# Side-chain replacements in a minibinder against phosphoribosylglycinamide formyltransferase

Target, phosphoribosylglycinamide formyltransferase from Bacillota: MSPSAAKSPLSPPAPPTSPADSTSPASPATPTRLAIFASGSGTNFVNLVAATRDGRLFGCEVVVLFSDQPTARCLERAAELGIPAFTLERAGYPNRRTFETAIISRLSSYAPDLIALAGYMRILGSTLLTAYPGRIVNIHPALLPAFPGAHAIQDAYLARVPETGVTVHFVDAGIDSGPIILQQSLAVDPDWTLEELTANVHAVEYQLYPAALSKVINGESL

Starting binder: MSELERLRENVKRDPSERNSFTLARYLKRNGMTEELERLIAAYLERYPEESFSDPDEILAAFS

Here is the predicted structure of the unmutated complex.
């Protein structure tokens, strides 16, 4: 007879205690609470968590990861990093409104101040946008308005552009639109493969996303 | 290739939600209502779960 293996329910991790400020101005008493949405590997998610821990993004903590893909690698990475996570599948809901209502319901216990989209592949509807007005940020691997859509890196590659880049922007009512927070260009080597272009765009993302979020959270410190 | 031709090609290759909405936004901003209506109809045929959505919410998401 196998004993019942009672796996303790996951306790919410204690909020990470910020290290004592060694060289920075005094931090706010309460860090900005960041929720991250991702659909896949979560490389920007991992980078943002690291940035909150290594000083690139102070005054901020990642309080939750949401994924719409229950098999996404980002969920495993959240567990490895000690970040609470949840998943909800779009197919379990009759429409975008009810799906987003469920997301908002689950988010409420984490009380996020900002949502960062980090490889989140679903379009945001009005339910999420009105619940977090002016508080949703996205990163897009192009110099918007150029190359909107899901294939921005490949489209830039096939167009043989001499320059591409990364845009971080607020999300309002549109797709790949909303006020730009920061934008960074990348000169394209014409001998790069698509894989090399992609790696170089990702390297820009890893610098730009923490910087853009710091601008939103901490003001003009950029 | 023009931006419109590229957006059309992206939907042909990958009729995902994001590519469909990206083209729809372009069409709406440029007053191309007949093509926009055909795109919305094809989108709803591909994603029938969206047929129960409020039509105004779908159209607003194409803004």
């Amino acid at each position: 007879m196998s004993p019942s293996a009672a796996k303790s329910p996951l306790s919410p991790p204690a909020p990470p205690t910020s290290p004592a400020d060694s060289t920075s101005p005094a931090s706010p008493a309460t860090p900005t609470r960041l929720a991250i949405f991702a659909s896949g590997s979560g490389t920007n998610f991992v980078n943002l968590v690291a940035a909150t821990r290594d000083g690139r993004l102070f005054g901020c903590e990642v309080v939750v990861l949401f994924s719409d893909q229950p098999t996404a690698r980002c969920l495993e990475r959240a567990a490895e990093l000690g970040i609470p996570a949840f998943t909800l599948e779009r197919a379990g809901y009759p429409n975008r409104r009810t799906f987003e209502t469920a997301i908002i319901s689950r988010l409420s216990s984490y009380a996020p101040d900002l949502i960062a989209l980090a490889g989140y592949m679903r379009i945001l509807g009005s339910t999420l946008l009105t619940a977090y007005p002016g508080r949703i940020v996205n990163i897009h691997p192009a110099l918007l308005p150029a190359f909107p859509g899901a294939h921005a890196i490949q489209d830039a590659y096939l167009a043989r552009v001499p320059e591409t880049g990364v845009t971080v922007h607020f999300v309002d009512a549109g797709i790949d639109s909303g006020p730009i927070i920061l934008q960074q260009s990348l000169a394209v080597d014409p001998d790069w493969t698509l894989e090399e272009l992609t790696a170089n765009v990702h390297a820009v993302e890893y610098q730009l996303y923490p910087a853009a979020l710091s601008k939103v959270i901490n003001g003009e410190s950029l | 290739m023009s931006e419109l031709e590229r957006l059309r090609e992206n939907v042909k290759r990958d009729p995902s939600e994001r590519n469909s909405f990206t083209l729809a936004r372009y069409l709406k901003r440029n007053g191309m209502t007949e093509e926009l209506e055909r795109l919305i109809a094809a989108y709803l045929e591909r994603y029938p779960e969206e047929s129960f959505s409020d039509p105004d919410e779908i159209l607003a998401a194409f803004s």

All structures and binding outcomes here were computed and would need testing by experiment.

## Arg6Met and Ser53Lys

Combining Arg6Met with Ser53Lys lowered predicted affinity. Binder Arg6, in helix 1, had rested against target Phe147 and Asp155, whereas loop residue Ser53 only grazed the target. Losing a positive charge beside Asp155 may have mattered, but the candidate had no reliable pose in which to check this.

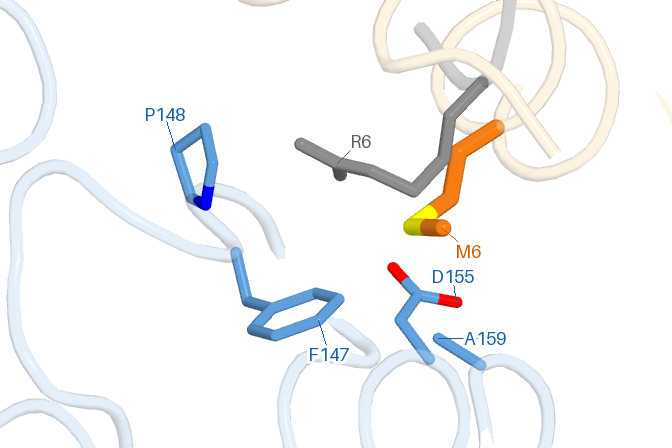
Arg6Met near target Phe147, Pro148 and Asp155, with the old side chain gray, the new one orange and target residues blue. The close-ups each come from a single predicted structure, whose polar contacts are dashed; the text follows the consensus of the predictions, so the two can differ.

## Glu17Arg and Glu50Val

The modelled interface deteriorated with Glu17Arg and Glu50Val, and the binder's placement became uncertain. Glu17, in helix 2, had formed a salt bridge with target Arg96 and a hydrogen bond to the Ile123 backbone, while loop residue Glu50 paired with target Arg90 and Arg96. Removing both acids and adding a positive charge probably suited this basic patch poorly.

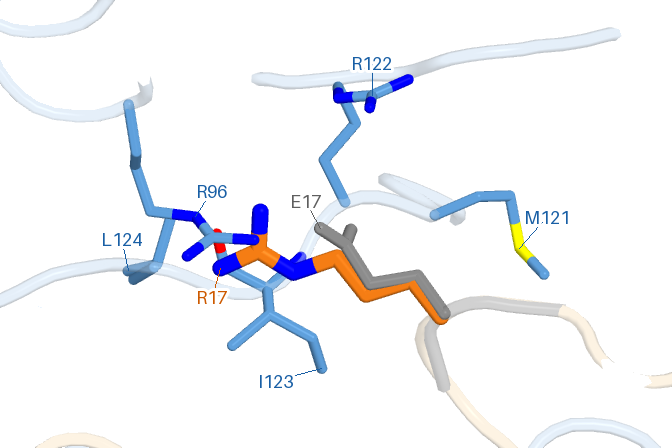
Glu17Arg, laid onto the earlier design's pose, near target Arg96, Arg122 and Ile123.

## Arg25Glu and Phe62Ile

Arg25Glu with Phe62Ile left predicted affinity essentially unchanged, and the candidate was not kept. In helix 2, Glu25 lost arginine's hydrogen bond to target Ser177 but retained one to the Ile175 backbone and packed against Gly174 and Ile175. A positive charge therefore seemed dispensable here. Ile62 only brushed the target.

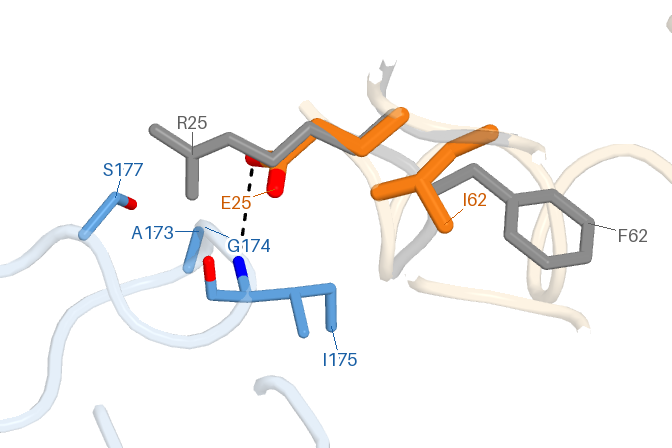
Arg25Glu and Phe62Ile with target Ala173, Gly174, Ile175 and Ser177.

## Glu17Arg and Phe52Leu

Predicted affinity was lower for Glu17Arg paired with Phe52Leu, and no dependable pose emerged. Because the binder's Phe52 had hardly met the target, the likelier cause was the charge reversal facing target Arg96, although it was not tested alone.

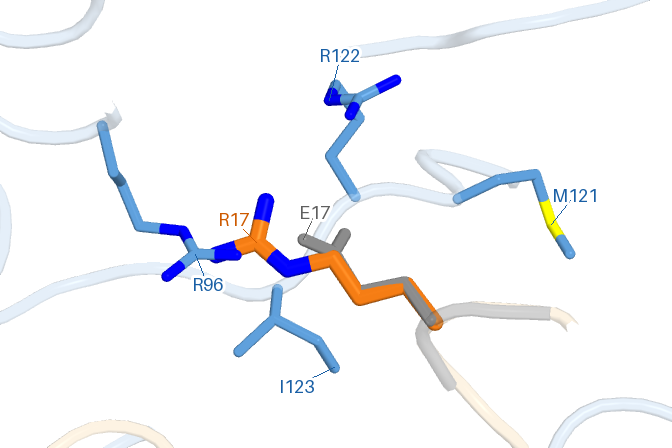
Glu17Arg, superimposed on the earlier design's pose, beside target Arg96, Met121 and Ile123.

## Glu49Asn and Phe52Tyr

With Glu49Asn and Phe52Tyr, the modelled interface held about level. Both loop positions merely skimmed the target before and after, consistent with a peripheral role, though binder Asp14 stopped packing against target His151. The starting design remained the current lead.

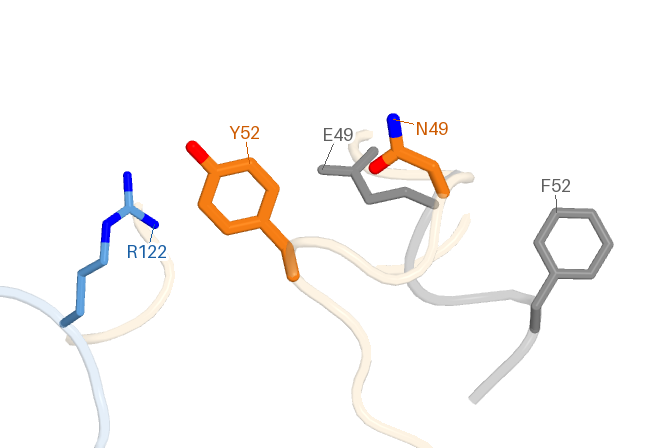
Phe52Tyr and Glu49Asn with target Arg122, the old binder laid onto the new pose.

## Asn10Lys and Arg25Asn

Asn10Lys and Arg25Asn made little difference to predicted affinity and were set aside. In helix 1, Lys10 exchanged a hydrogen bond to target Asp155 for a salt bridge and reached the Pro148 and Ala150 backbones. However, the short Asn25 lost arginine's hydrogen bonds, and binder Asn19 lost its bond to target His151. Gains and losses may have cancelled.

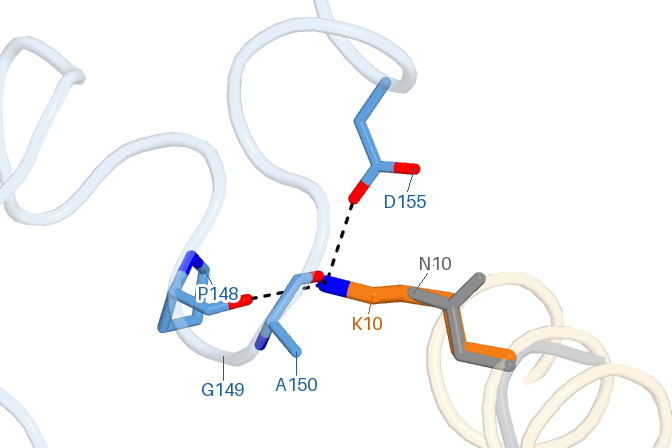
Asn10Lys among target Pro148, Gly149, Ala150 and Asp155.

## Arg18Gln and Ser63Asp

The candidate carrying Arg18Gln and Ser63Asp matched the current lead in predicted affinity without displacing it. Gln18, in helix 2, gave up the salt bridge to target Asp176 but hydrogen-bonded to the Tyr120 backbone and lay against Met121 and Ala150, which perhaps compensated. The terminal Asp63 made no lasting contact.

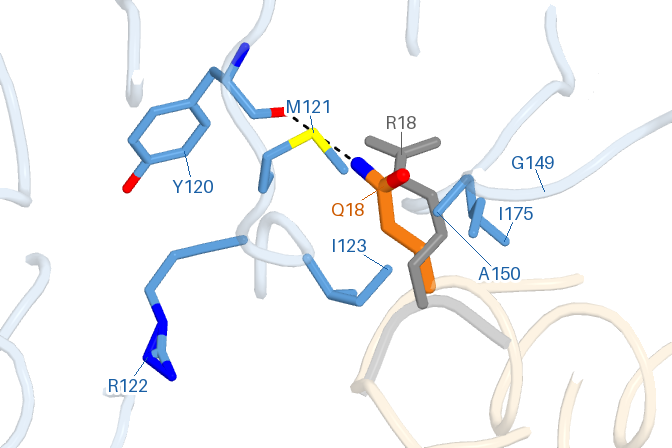
Arg18Gln near target Tyr120, Met121 and Ala150.

## Thr22Gly and Ser63Met

Thr22Gly together with Ser63Met caused the modelled interface to deteriorate, leaving no trustworthy pose. Binder Thr22 had packed against target Pro148 and Gly149. Glycine removes that side chain and tends to destabilize helices, making it a more plausible cause than the replacement at the lightly engaged terminus.

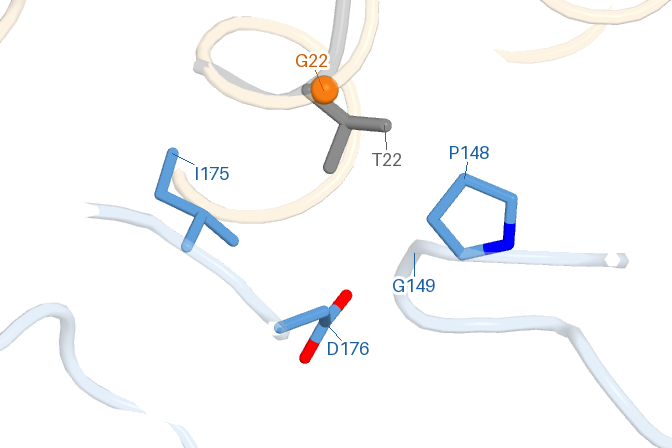
Thr22Gly, placed on the earlier design's pose, near target Pro148 and Gly149.

## Arg25Gln and Ser53Asp

Predicted affinity was higher with Arg25Gln and Ser53Asp, and this candidate became the current lead. Gln25 kept the hydrogen bond to the target's Ile175 backbone and packed on that residue, while binder Phe21 gained contact with target Arg96. Asp53 made no persistent contact, though its charge may have complemented the nearby target arginines. Neither replacement could be credited separately.

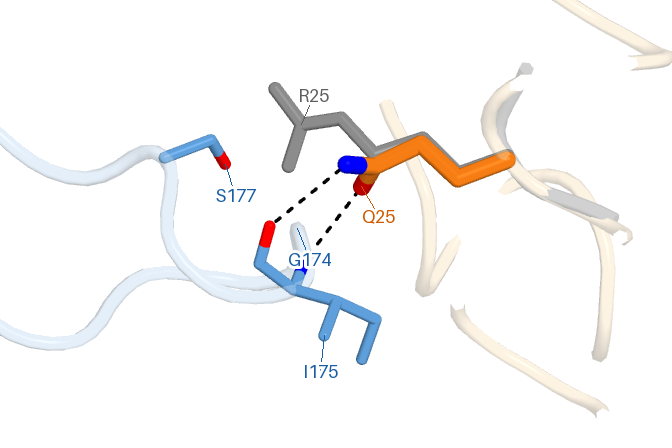
Arg25Gln beside target Gly174, Ile175 and Ser177.

## Glu3Asp and Arg18Phe

Introducing Glu3Asp and Arg18Phe gave lower predicted affinity and an unresolved pose. Binder Glu3 had been marginal, but Arg18 had packed against target Ile123, Gly149 and Ala150 and paired with Asp176. Unlike the tolerated glutamine, phenylalanine offers no side-chain hydrogen bonds, which this partly polar site may require.

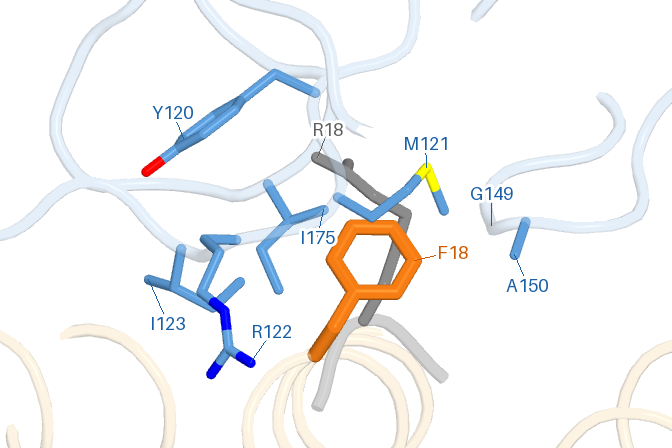
Arg18Phe near target Met121, Ile123, Gly149 and Ala150.

## Glu17Asp

On its own, Glu17Asp made the modelled interface deteriorate. Aspartate kept the salt bridge to target Arg96 and the packing on Ile123, but lost the salt bridge to Arg122 and the hydrogen bond to the Ile123 backbone. With charge conserved, the side chain was apparently one methylene too short.

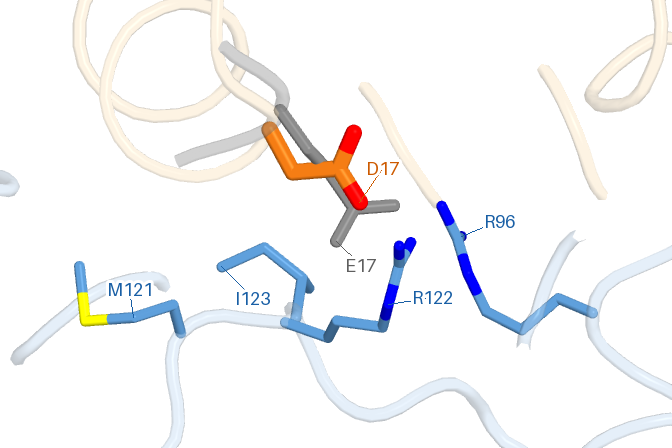
Glu17Asp with target Arg96, Arg122 and Ile123.

## Asn19Glu

The single replacement Asn19Glu improved the modelled interface and was carried forward. In helix 2, Asn19 had hydrogen-bonded to target His151 and the Ala150 backbone. Glutamate preserved these bonds, added one to the His151 backbone and packed along Gly149, Ala150 and His151. Its longer reach seemed to fit this loop more closely, outweighing the loss of binder Phe21's contact with target Arg96.

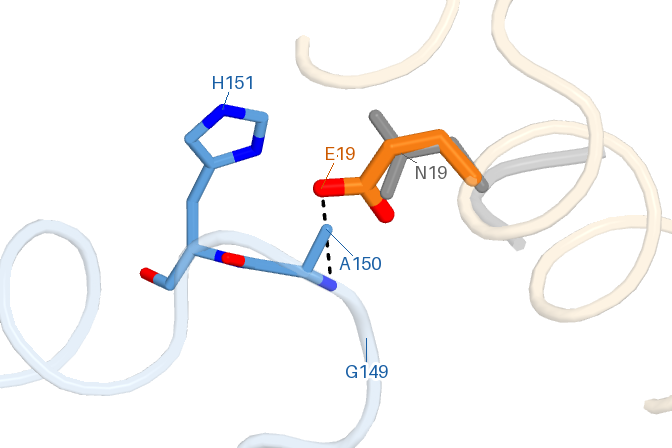
Asn19Glu against target Gly149, Ala150 and His151.

## Arg18Tyr and Ala61Met

Arg18Tyr and Ala61Met yielded higher predicted affinity and a new current lead. Tyr18 retained arginine's packing on target Met121, Ile123, Gly149 and Ala150 and extended it to Ile175 and Asp176. Hydrogen bonds to His140 and Asp176 replaced the salt bridge and a bond to the Met121 backbone. The hydroxyl might explain the contrast with phenylalanine, although the accompanying residues differed. In helix 4, Met61 packed on target Arg96 where alanine had only grazed the surface, so both replacements may have contributed.

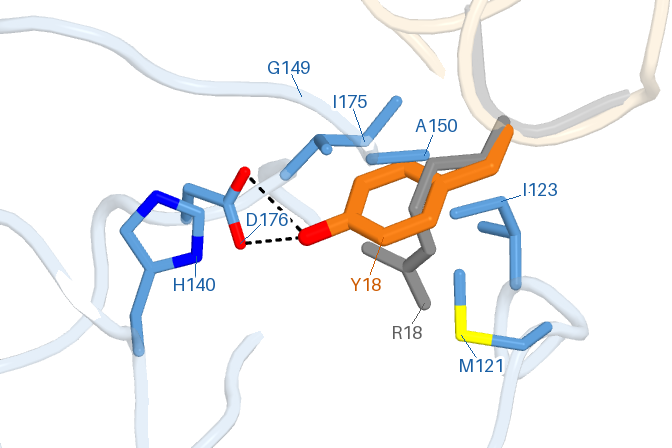
Arg18Tyr amid target Met121, Ile123, His140, Ile175 and Asp176.

## Leu39Val and Phe62Ile

The modelled interface improved with Leu39Val and Phe62Ile, and both were retained. The contacts did not readily explain this: position 39, in helix 3, had no steady contact with the target, and Ile62 touched target Ile175 less than phenylalanine had. Binder Tyr18 gained a hydrogen bond to the target's Gly149 backbone, perhaps through a small shift in the binder.

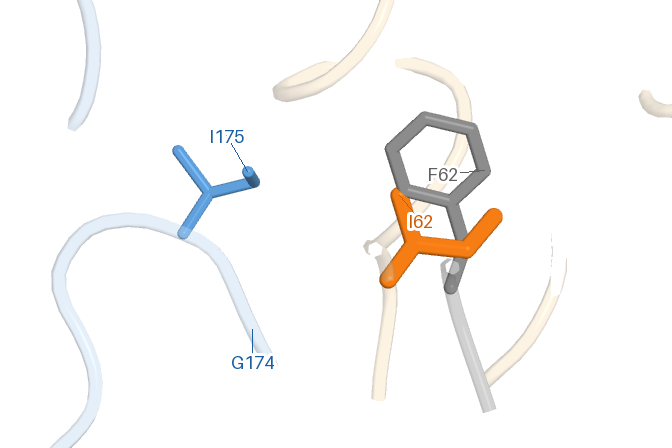
Phe62Ile near target Gly174 and Ile175.

## Tyr18Arg and Gln25Arg

Restoring the original residues through Tyr18Arg and Gln25Arg lowered predicted affinity. Arg18 regained its bonds to target Asp176 and the Met121 backbone but lost packing on Met121, Ile123 and Ile175. Arg25 scarcely reached Ile175, where glutamine had both packed and hydrogen-bonded. Close fit appeared more valuable than the recovered salt bridge.

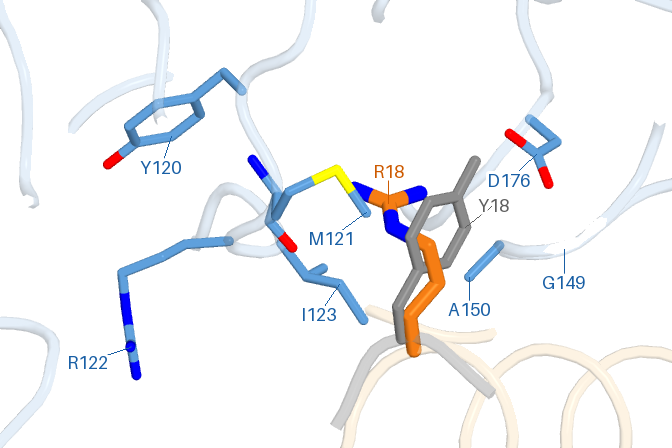
Tyr18Arg with target Met121, Gly149, Ala150 and Asp176.

## Phe21Pro

Predicted affinity was much lower with Phe21Pro, and the binder could not be placed with confidence. Phe21 had packed against target Ile123 and Ile175. Proline both removes that aromatic surface and lacks the backbone NH that a helix needs, so it probably disrupted helix 2, the center of the interface.

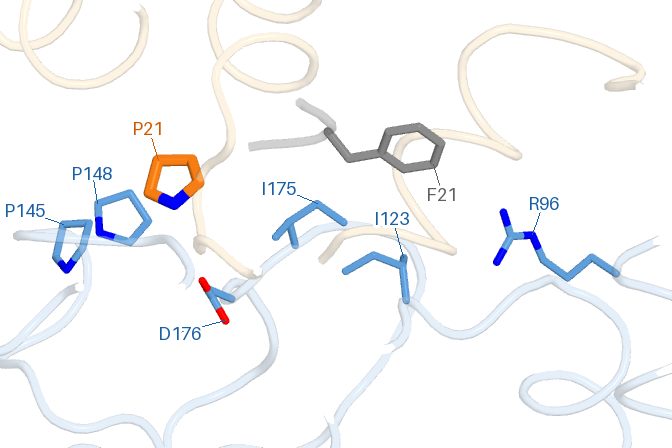
Phe21Pro, overlaid on the earlier design's pose, near target Ile123 and Ile175.

## The resulting design and the target's preferences

The best design carried Arg18Tyr, Asn19Glu, Arg25Gln, Leu39Val, Ser53Asp, Ala61Met and Phe62Ile. Its interface was confidently modelled, and its predicted affinity was far higher than at the start.

Final binder: MSELERLRENVKRDPSEYESFTLAQYLKRNGMTEELERVIAAYLERYPEESFDDPDEILAMIS

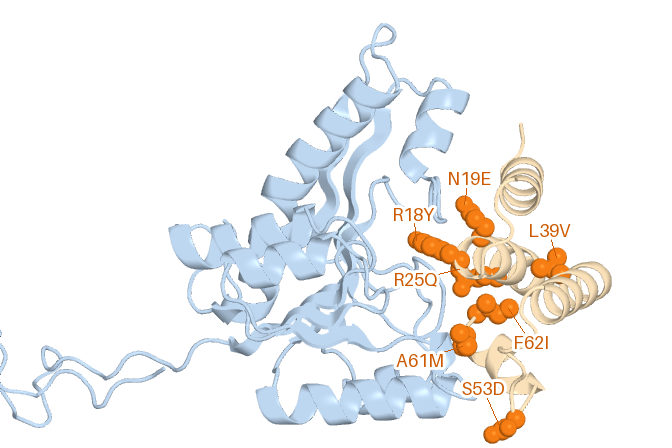
The final complex, with the target pale blue, the binder pale orange and side chains differing from the start as orange spheres.

The predictions favored an interface carried by binder helix 2. Position 17 needed an acid with glutamate's reach toward target Arg96 and the Ile123 backbone. Position 18 suited tyrosine, combining broad packing with hydrogen bonding to target Asp176, and position 19 preferred glutamate along the target's Gly149–His151 loop. Phe21 supplied hydrophobic bulk against the target isoleucines, Thr22 covered target Pro148 and Gly149, and the neutral Gln25 engaged the target's Ile175 backbone.

Around this core, binder Arg6, Asn10 and Arg13 met target Asp155, Asp14 met target His151, and Glu50 and Met61 lay against the target's Arg96 region, although their individual contributions were not isolated.

The predictions most clearly disfavored proline at position 21 and a shorter acid at 17. Paired replacements also argued against arginine at 17, phenylalanine at 18, glycine at 22, and removing the charges at 6 and 50.